The starting design is a nanobody that sits against a largely helical patch of an RloB family protein from Porphyromonas, using its CDR2 and CDR3 loops and part of its framework.

Target sequence: MKRTKSYSRKSAHKSSNLIIIFCEGEDTEPAYFKPFCKEDSRLKVKLYPPDKSHPNNSPRGLYLRAKRYKQENDLRNDDSIWLVFDSDYNDLEELKKVRQMAEEQKFHIAQSNPCFELWIYYHYASSVPKNAPTSQIGWKEYLDEQISGGWKAEACHQMVKTAIEHAESTFQADCDDIPTLYSTECYKLLEDILQLQDGWC

Starting binder sequence: EVQLVESGGGLVQAGGSLRLFCAASGFTFSSAVMAWLRQAPGKRREWVALITSEGAKAYADSVKDRFTISRDNAKNTVSLQMNSLKPEDTAIYFCARDGLDEPKLWGQGTQVTVSS

Structure prediction before any mutation:
């Protein structure tokens, strides 16, 4: 008999829970998530950035790639698939449609408005700056210019609890559940990762 | 005038300890993210540790569990306690303010030399 909780009474030989991440960016997101992909007895994080076989990194492209992955793999009820993408450079109606399709497949979305770099920023501060950028390019420049030595994945890894608190406390979404400007859903994904990793015991 | 002044550097034997201090003036210290960076001869400046305005701390892997960053908002100081020092810790150490709402700022640096 199969159970859905992490440490079922029959789980002595059970494989780790799986969190599968399909992300839009080739550089920032992979650098950020790589520390979480280490071997863990309770959780395996698999990261799928764009590659030659899957060059379409639009929200719809991520959805289609994830749907194919689900069809080709035997996932358990306590495994999850996450689509990580930006609001910036995407049509609002397309974002709504992708969210509806993801919900139907029971995929999770970690959308950031305007971009993933906002999530990185929340590791360092609790509120957006006075002249906060509204674009991905602006946020990339802001982080490079404002953080001494640039942002570091290893620093972020140590401050994830703080980032979760900052992002959650500022989070707002519109009537279609699309994050408003300066809101990010990445805290939901990182909450799940932190709850399941070995380093928490 | 806006400035950061480091102190507490010196010569210490491997395995020893040293405490660096940074005095800040001319800005709202309590809301700032403060960091320590270091630069060894012939190398690029590298990040060592940071402390957020709320007191969250992070360290480079090379110094984790040996160094401790702390801040005193009443005295406008940030400090770096360095334990179990190694010759590879030899560098000029810089106090920095990350420029989240203001321009980045670095001090003049203080020399730390660890003899084998």

Numbering runs sequentially along each chain, not by an antibody scheme. The binder ends at 116, so every higher number belongs to the target.

In CDR2, Leu50 rests on target Tyr124 and Met159, Ala58 fits against Ala155, Gln158 and Met159, and Glu54 hydrogen-bonds to His166. In CDR3, Asp98 hydrogen-bonds to target Ser148, Gly99 pairs backbones with Gln146, and Leu100 lies against Tyr121 and Tyr124. Framework Trp47 covers target Lys152, Glu154 and Ala155.

However plausible they look, all structures and binding effects here are computed, not measured. Each variant is made from the current lead, the best design so far.

## Variant 1

With phenylalanine in place of Arg97 and valine in place of Glu102, does the binder gain or lose predicted affinity?

Prediction: It loses a great deal. The old residues only graze target Ser148 and Gln146, yet no reliable pose emerges without them. Their charges may help shape CDR3.

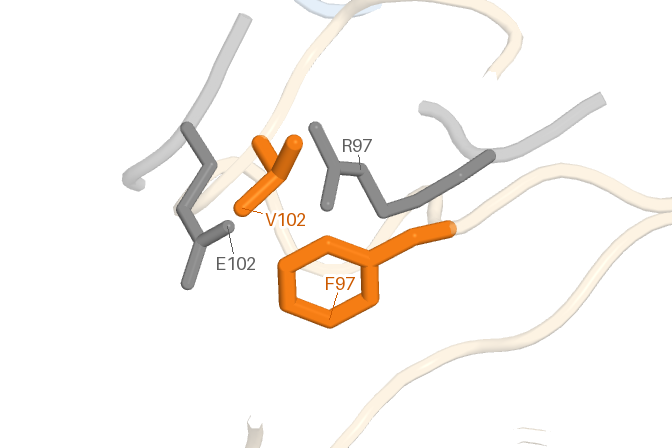
The Phe97 and Val102 swaps, with old side chains gray and new ones orange; target residues, blue in other close-ups, are too distant to draw. In every panel, a dashed line is a polar contact in that particular model; only those that persist from model to model count as bonds in the text.

## Variant 2

Is serine in place of Ala32 favourable for modelled binding?

Prediction: No, very unfavourable. Ala32, in CDR1, has no lasting contact with the target, so the contacts do not explain why the variant's placement becomes uncertain.

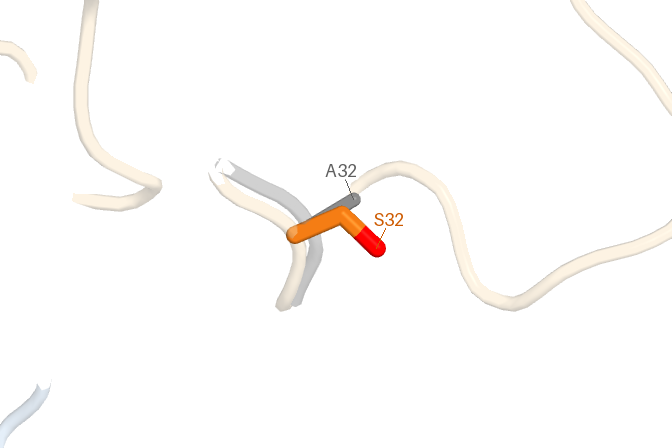
The Ser32 swap, overlaid on the earlier pose, with no target residue nearby.

## Variant 3

Which way does computed binding move with asparagine in place of Ala58 and glutamate in place of Pro103?

Prediction: Sharply downward, with no dependable pose. Asparagine may crowd alanine's spot against target Ala155, Gln158 and Met159. Pro103 only brushes Gln146, but losing its rigidity could also matter.

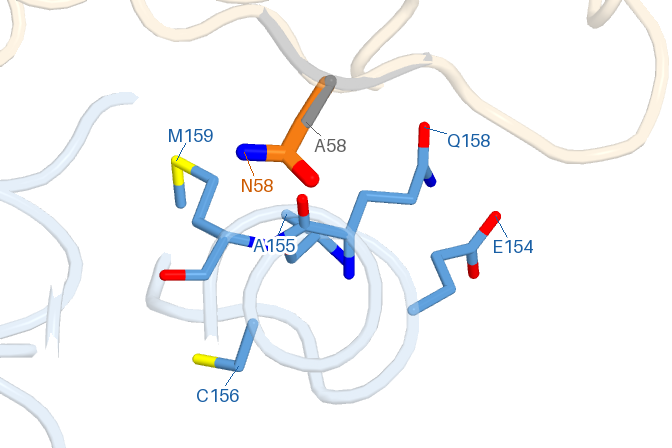
The Asn58 swap, overlaid on the earlier pose, near target Ala155, Gln158 and Met159.

## Variant 4

Do leucine in place of Asp98 and methionine in place of Leu100 hurt or help predicted binding?

Prediction: They hurt badly. Met100 still reaches target Tyr121, but leucine cannot reproduce aspartate's hydrogen bonds to Ser148. Binder Gly99 also loses its bond to Gln146, and Glu54 its packing against His166.

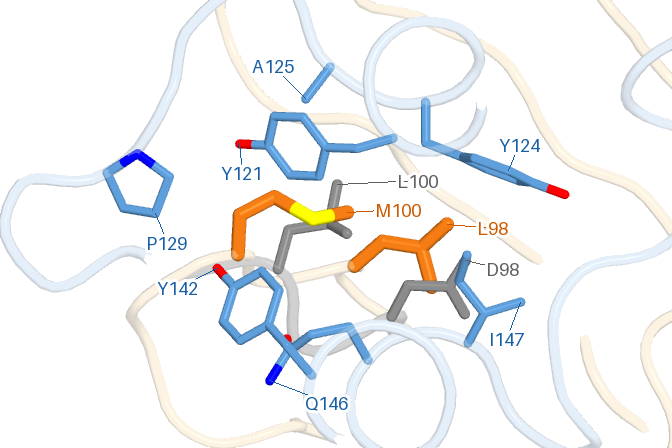
The Leu98 and Met100 swaps near target Tyr121, Tyr124 and Tyr142.

## Variant 5

Would one expect glutamate in place of Asp98 to weaken binding?

Prediction: No, better binding is expected, and this becomes the current lead. Glu98 keeps the contact with target Ile147 and the hydrogen bonds to Ser148, while binder Trp106 now meets Ser148. The longer acid may reach the same partners more comfortably.

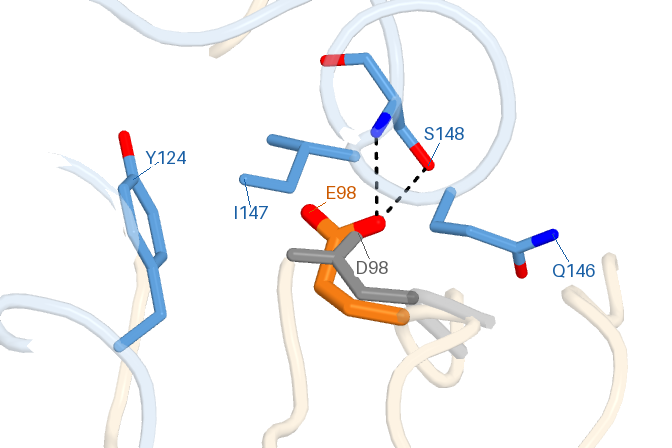
The Glu98 swap near target Ile147 and Ser148.

## Variant 6

Do tyrosine in place of Leu50, serine in place of Gly99 and phenylalanine in place of Leu100 raise modelled binding?

Prediction: They lower it greatly. Phe100 spreads across more of the target than leucine, but Tyr50 trades target Met159 for Ala155, and Ser99 loses the backbone bond to Gln146. Those losses may outweigh the added packing.

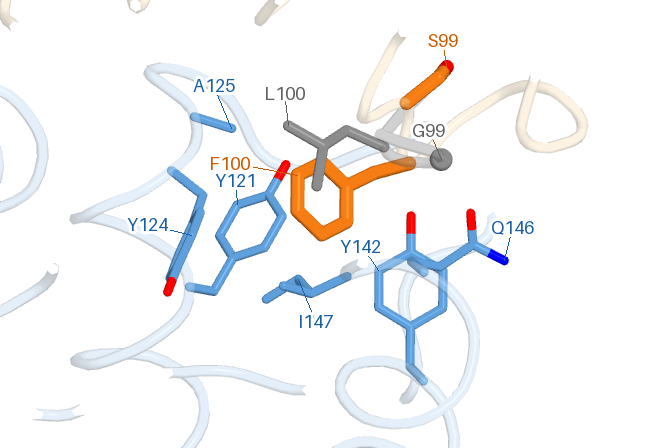
The Ser99 and Phe100 swaps near target Tyr121, Tyr124 and Gln146.

## Variant 7

With aspartate in place of Leu50 and threonine in place of Glu98, is predicted affinity gained or lost?

Prediction: Much is lost, and no convincing pose remains. Aspartate brings charge to a greasy contact with target Tyr124 and Met159, while threonine is probably too short to bond with Ser148.

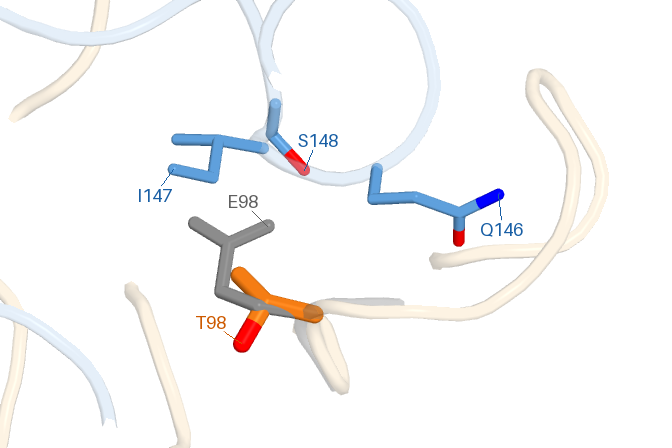
The Thr98 swap, overlaid on the earlier pose, near target Ile147 and Ser148.

## Variant 8

Are lysine in place of Leu50, alanine in place of Gly99 and aspartate in place of Pro103 favourable for computed binding?

Prediction: No, strongly unfavourable, with no settled pose. Lysine's charge may suit target Tyr124 and Met159 poorly, and alanine may disturb the backbone pairing with Gln146. Pro103 has no steady contact to lose.

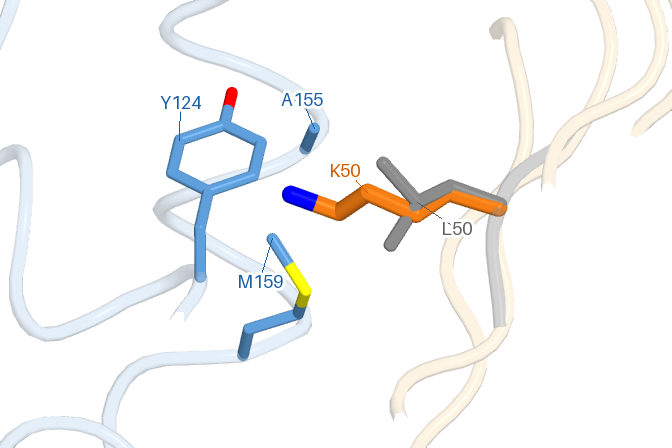
The Lys50 swap, overlaid on the earlier pose, near target Tyr124 and Met159.

## Variant 9

Where does predicted binding go with tyrosine in place of Ala58, serine in place of Tyr59 and asparagine in place of Gly99?

Prediction: Far downward, and the binder cannot be placed reliably. Tyrosine may be too bulky for alanine's niche, while the other swaps alter residues whose backbones bond to target Gln158 and Gln146.

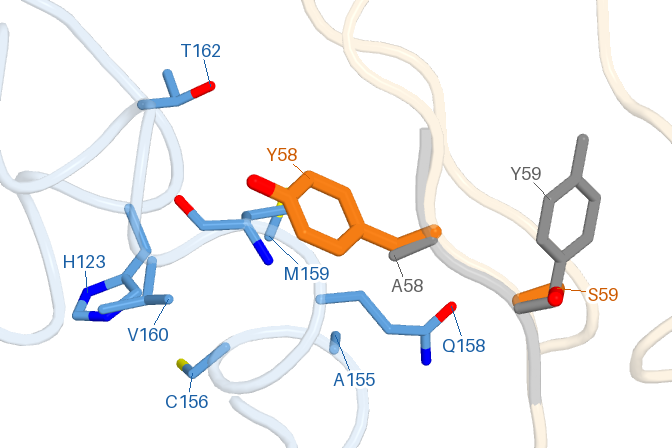
The Tyr58 and Ser59 swaps, overlaid on the earlier pose, near target Ala155, Gln158 and Met159.

## Variant 10

Do methionine in place of Leu50 and valine in place of Ala58 help or hurt modelled binding?

Prediction: They hurt severely, leaving the pose in doubt. Both old residues touch target Met159, and both replacements are hydrophobic, which suggests that shape matters here as well as greasiness.

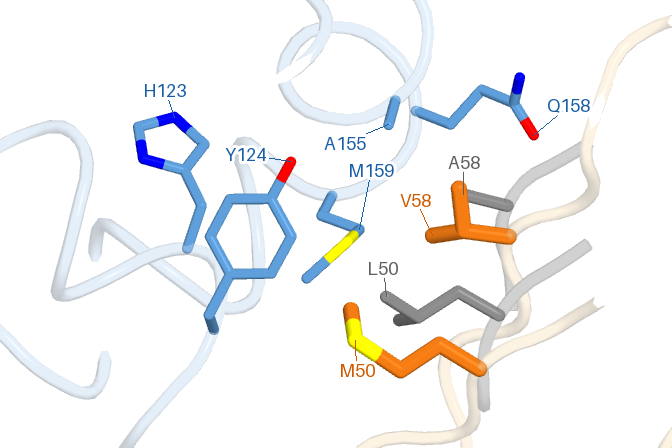
The Met50 and Val58 swaps near target Tyr124, Ala155 and Met159.

## Variant 11

Would one anticipate weaker binding with isoleucine in place of Thr52, isoleucine in place of Glu98 and asparagine in place of Leu100?

Prediction: Yes, much weaker. Ile52 gains packing against target Tyr124 and Met159, but Ile98 forfeits the Ser148 hydrogen bonds, and polar Asn100 gives up leucine's contact with Tyr124. Binder Trp106 also leaves Ser148.

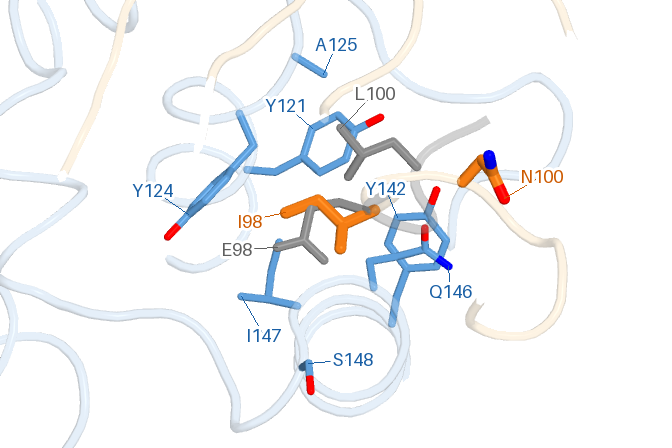
The Ile98 and Asn100 swaps near target Tyr124, Ile147 and Ser148.

## Variant 12

Does arginine in place of Glu98 raise computed binding?

Prediction: No, it lowers it steeply, and no trustworthy pose results. Glutamate can accept hydrogen bonds from target Ser148. Arginine, a longer, positively charged donor, probably cannot fill that role.

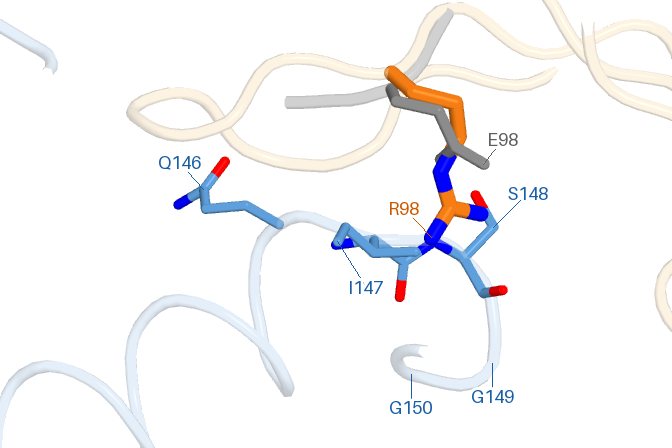
The Arg98 swap, overlaid on the earlier pose, near target Ile147 and Ser148.

## Variant 13

With arginine in place of Lys57, asparagine in place of Gly99 and isoleucine in place of Leu100, does the binder gain or lose predicted affinity?

Prediction: It loses heavily and has no clear pose. Lys57 only skims the target, so suspicion falls on the CDR3 swaps, which may upset the contacts with target Gln146 and Tyr124.

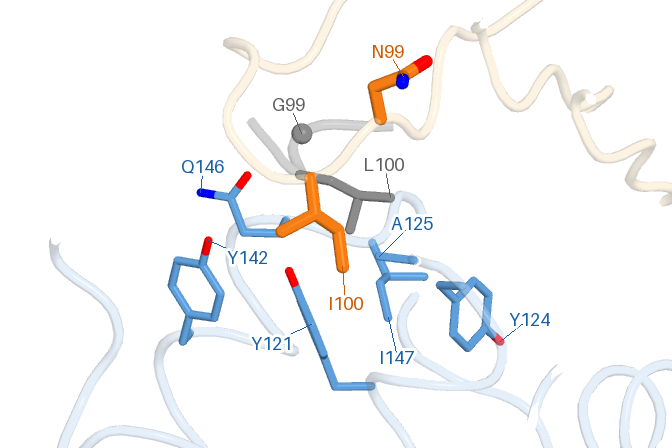
The Asn99 and Ile100 swaps near target Tyr124, Tyr142 and Gln146.

## Variant 14

Are isoleucine in place of Thr52 and phenylalanine in place of Leu100 favourable for modelled binding?

Prediction: Yes, and both join the current lead. Ile52 rests on target Tyr124, which threonine hardly reaches. Phe100 keeps leucine's contacts and adds packing against Tyr121, Tyr142, Gln146 and Ile147, a tyrosine-rich site that plausibly suits a ring. Each swap appears in an earlier losing variant, where its companions are the likelier problem.

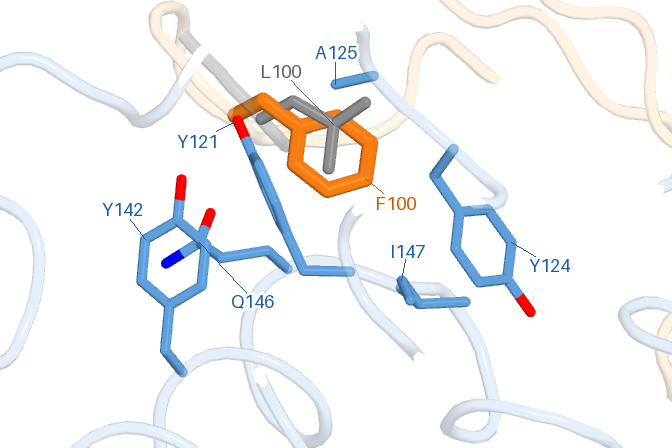
The Phe100 swap among target Tyr121, Tyr124, Tyr142 and Ile147.

## Variant 15

Which way does predicted binding move with methionine in place of Glu98, tryptophan in place of Phe100 and isoleucine in place of Asp101?

Prediction: Steeply downward. Met98 lacks the hydrogen bonds to target Ser148, the larger Trp100 leaves Tyr124, Gln146 and Ile147, and binder Gly99 loses its backbone bond. Ile101 touches target Pro129 as before, so it seems the least likely cause.

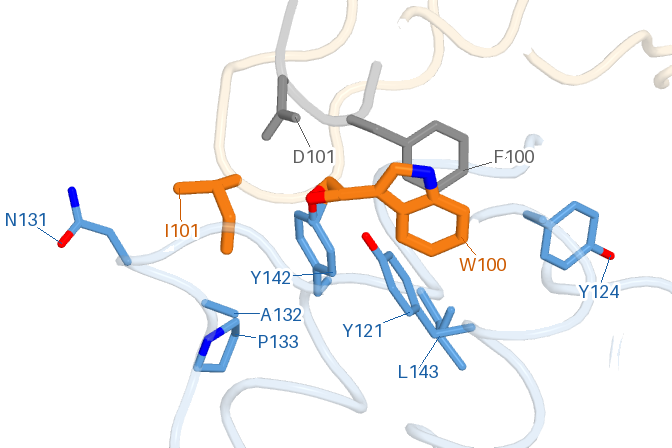
The Trp100 and Ile101 swaps near target Tyr121, Tyr142 and Leu143.

## Variant 16

Does proline in place of Tyr59 hurt or help computed binding?

Prediction: It hurts greatly. The backbone bond to target Gln158 survives, but binder Glu54 loses its hydrogen bond to His166. Proline's constrained backbone may distort CDR2.

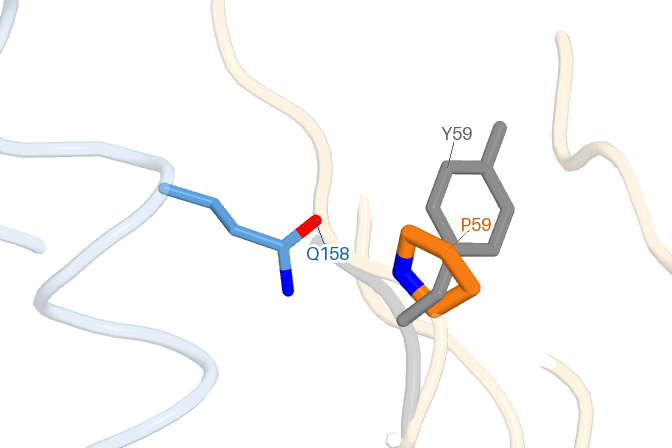
The Pro59 swap beside target Gln158.

## Variant 17

Would one expect a variant with arginine in place of Gly99 to bind less well than the current lead?

Prediction: Yes, far less well. The backbone bond to target Gln146 persists, so the contacts offer no explanation. Every variant replacing Gly99 fares poorly, suggesting that the loop needs glycine's small size or flexibility.

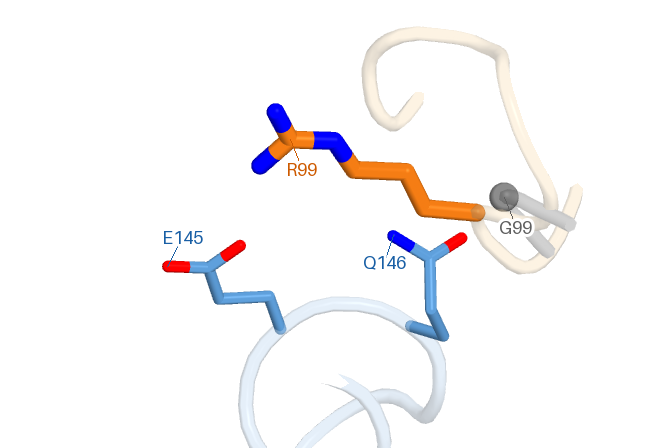
The Arg99 swap near target Glu145 and Gln146.

## Variant 18

Do leucine in place of Ile52, histidine in place of Tyr59 and glycine in place of Asp101 raise predicted binding?

Prediction: They do, and all are kept. Leu52 reaches target Met159 as well as Tyr124, and His59 retains the backbone bond to Gln158. Gly101 gives up target Pro129, binder Phe100 leaves Tyr142 and moves its backbone bond to Gln146, and binder Lys104 settles against Glu145. No single swap can be credited.

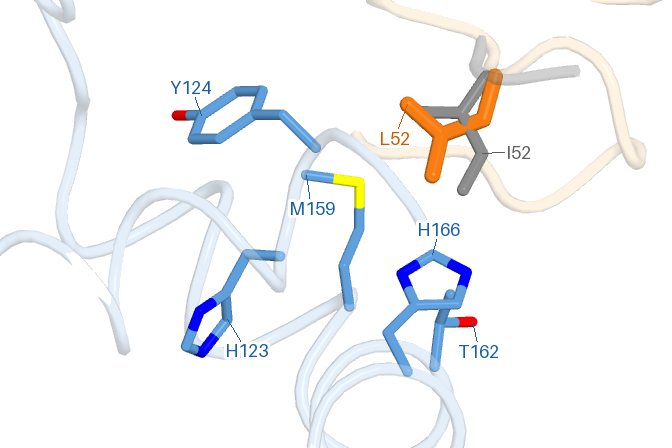
The Leu52 swap near target Tyr124, Met159 and Thr162.

## What the predictions favour

Variant 18 is the best design overall and is predicted to bind far better than the start. It carries Leu52, His59, Glu98, Phe100 and Gly101.

Final binder sequence: EVQLVESGGGLVQAGGSLRLFCAASGFTFSSAVMAWLRQAPGKRREWVALILSEGAKAHADSVKDRFTISRDNAKNTVSLQMNSLKPEDTAIYFCAREGFGEPKLWGQGTQVTVSS

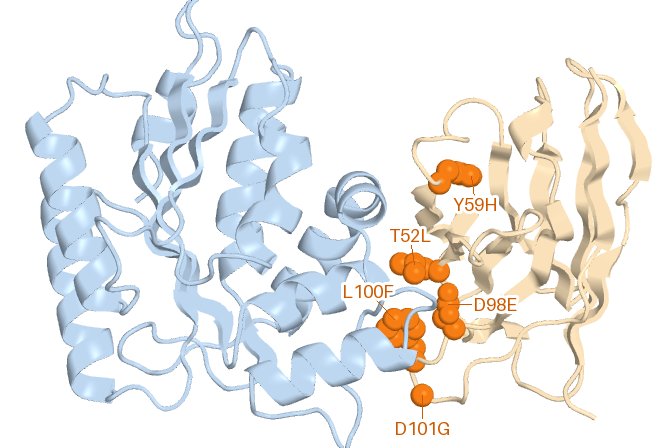
The whole final complex, with the target pale blue, the binder pale orange and side chains that differ from the start as orange spheres.

In CDR3, the predictions favour an acid at 98 to hydrogen-bond with target Ser148. Glutamate beats aspartate there, the only improvement traced to a single swap. They also favour glycine at 99, pairing backbones with target Gln146, and phenylalanine at 100, against Tyr121, Tyr124 and Ile147.

In CDR2, they favour leucines at 50 and 52 over target Tyr124 and Met159, a small alanine at 58, and Glu54 bonded to His166. Position 59 meets target Gln158 through its backbone and accommodates tyrosine or histidine. Framework Leu37, Trp47 and Asp61 also touch the target but remain untested.

The clearest things to avoid are serine at 32, proline at 59 and arginine at 98 or 99, each predicted to be very harmful alone. Combined swaps also argue, less directly, against charge at 50, added bulk at 58 and any side chain at 98 that gives up the hydrogen bonds to target Ser148.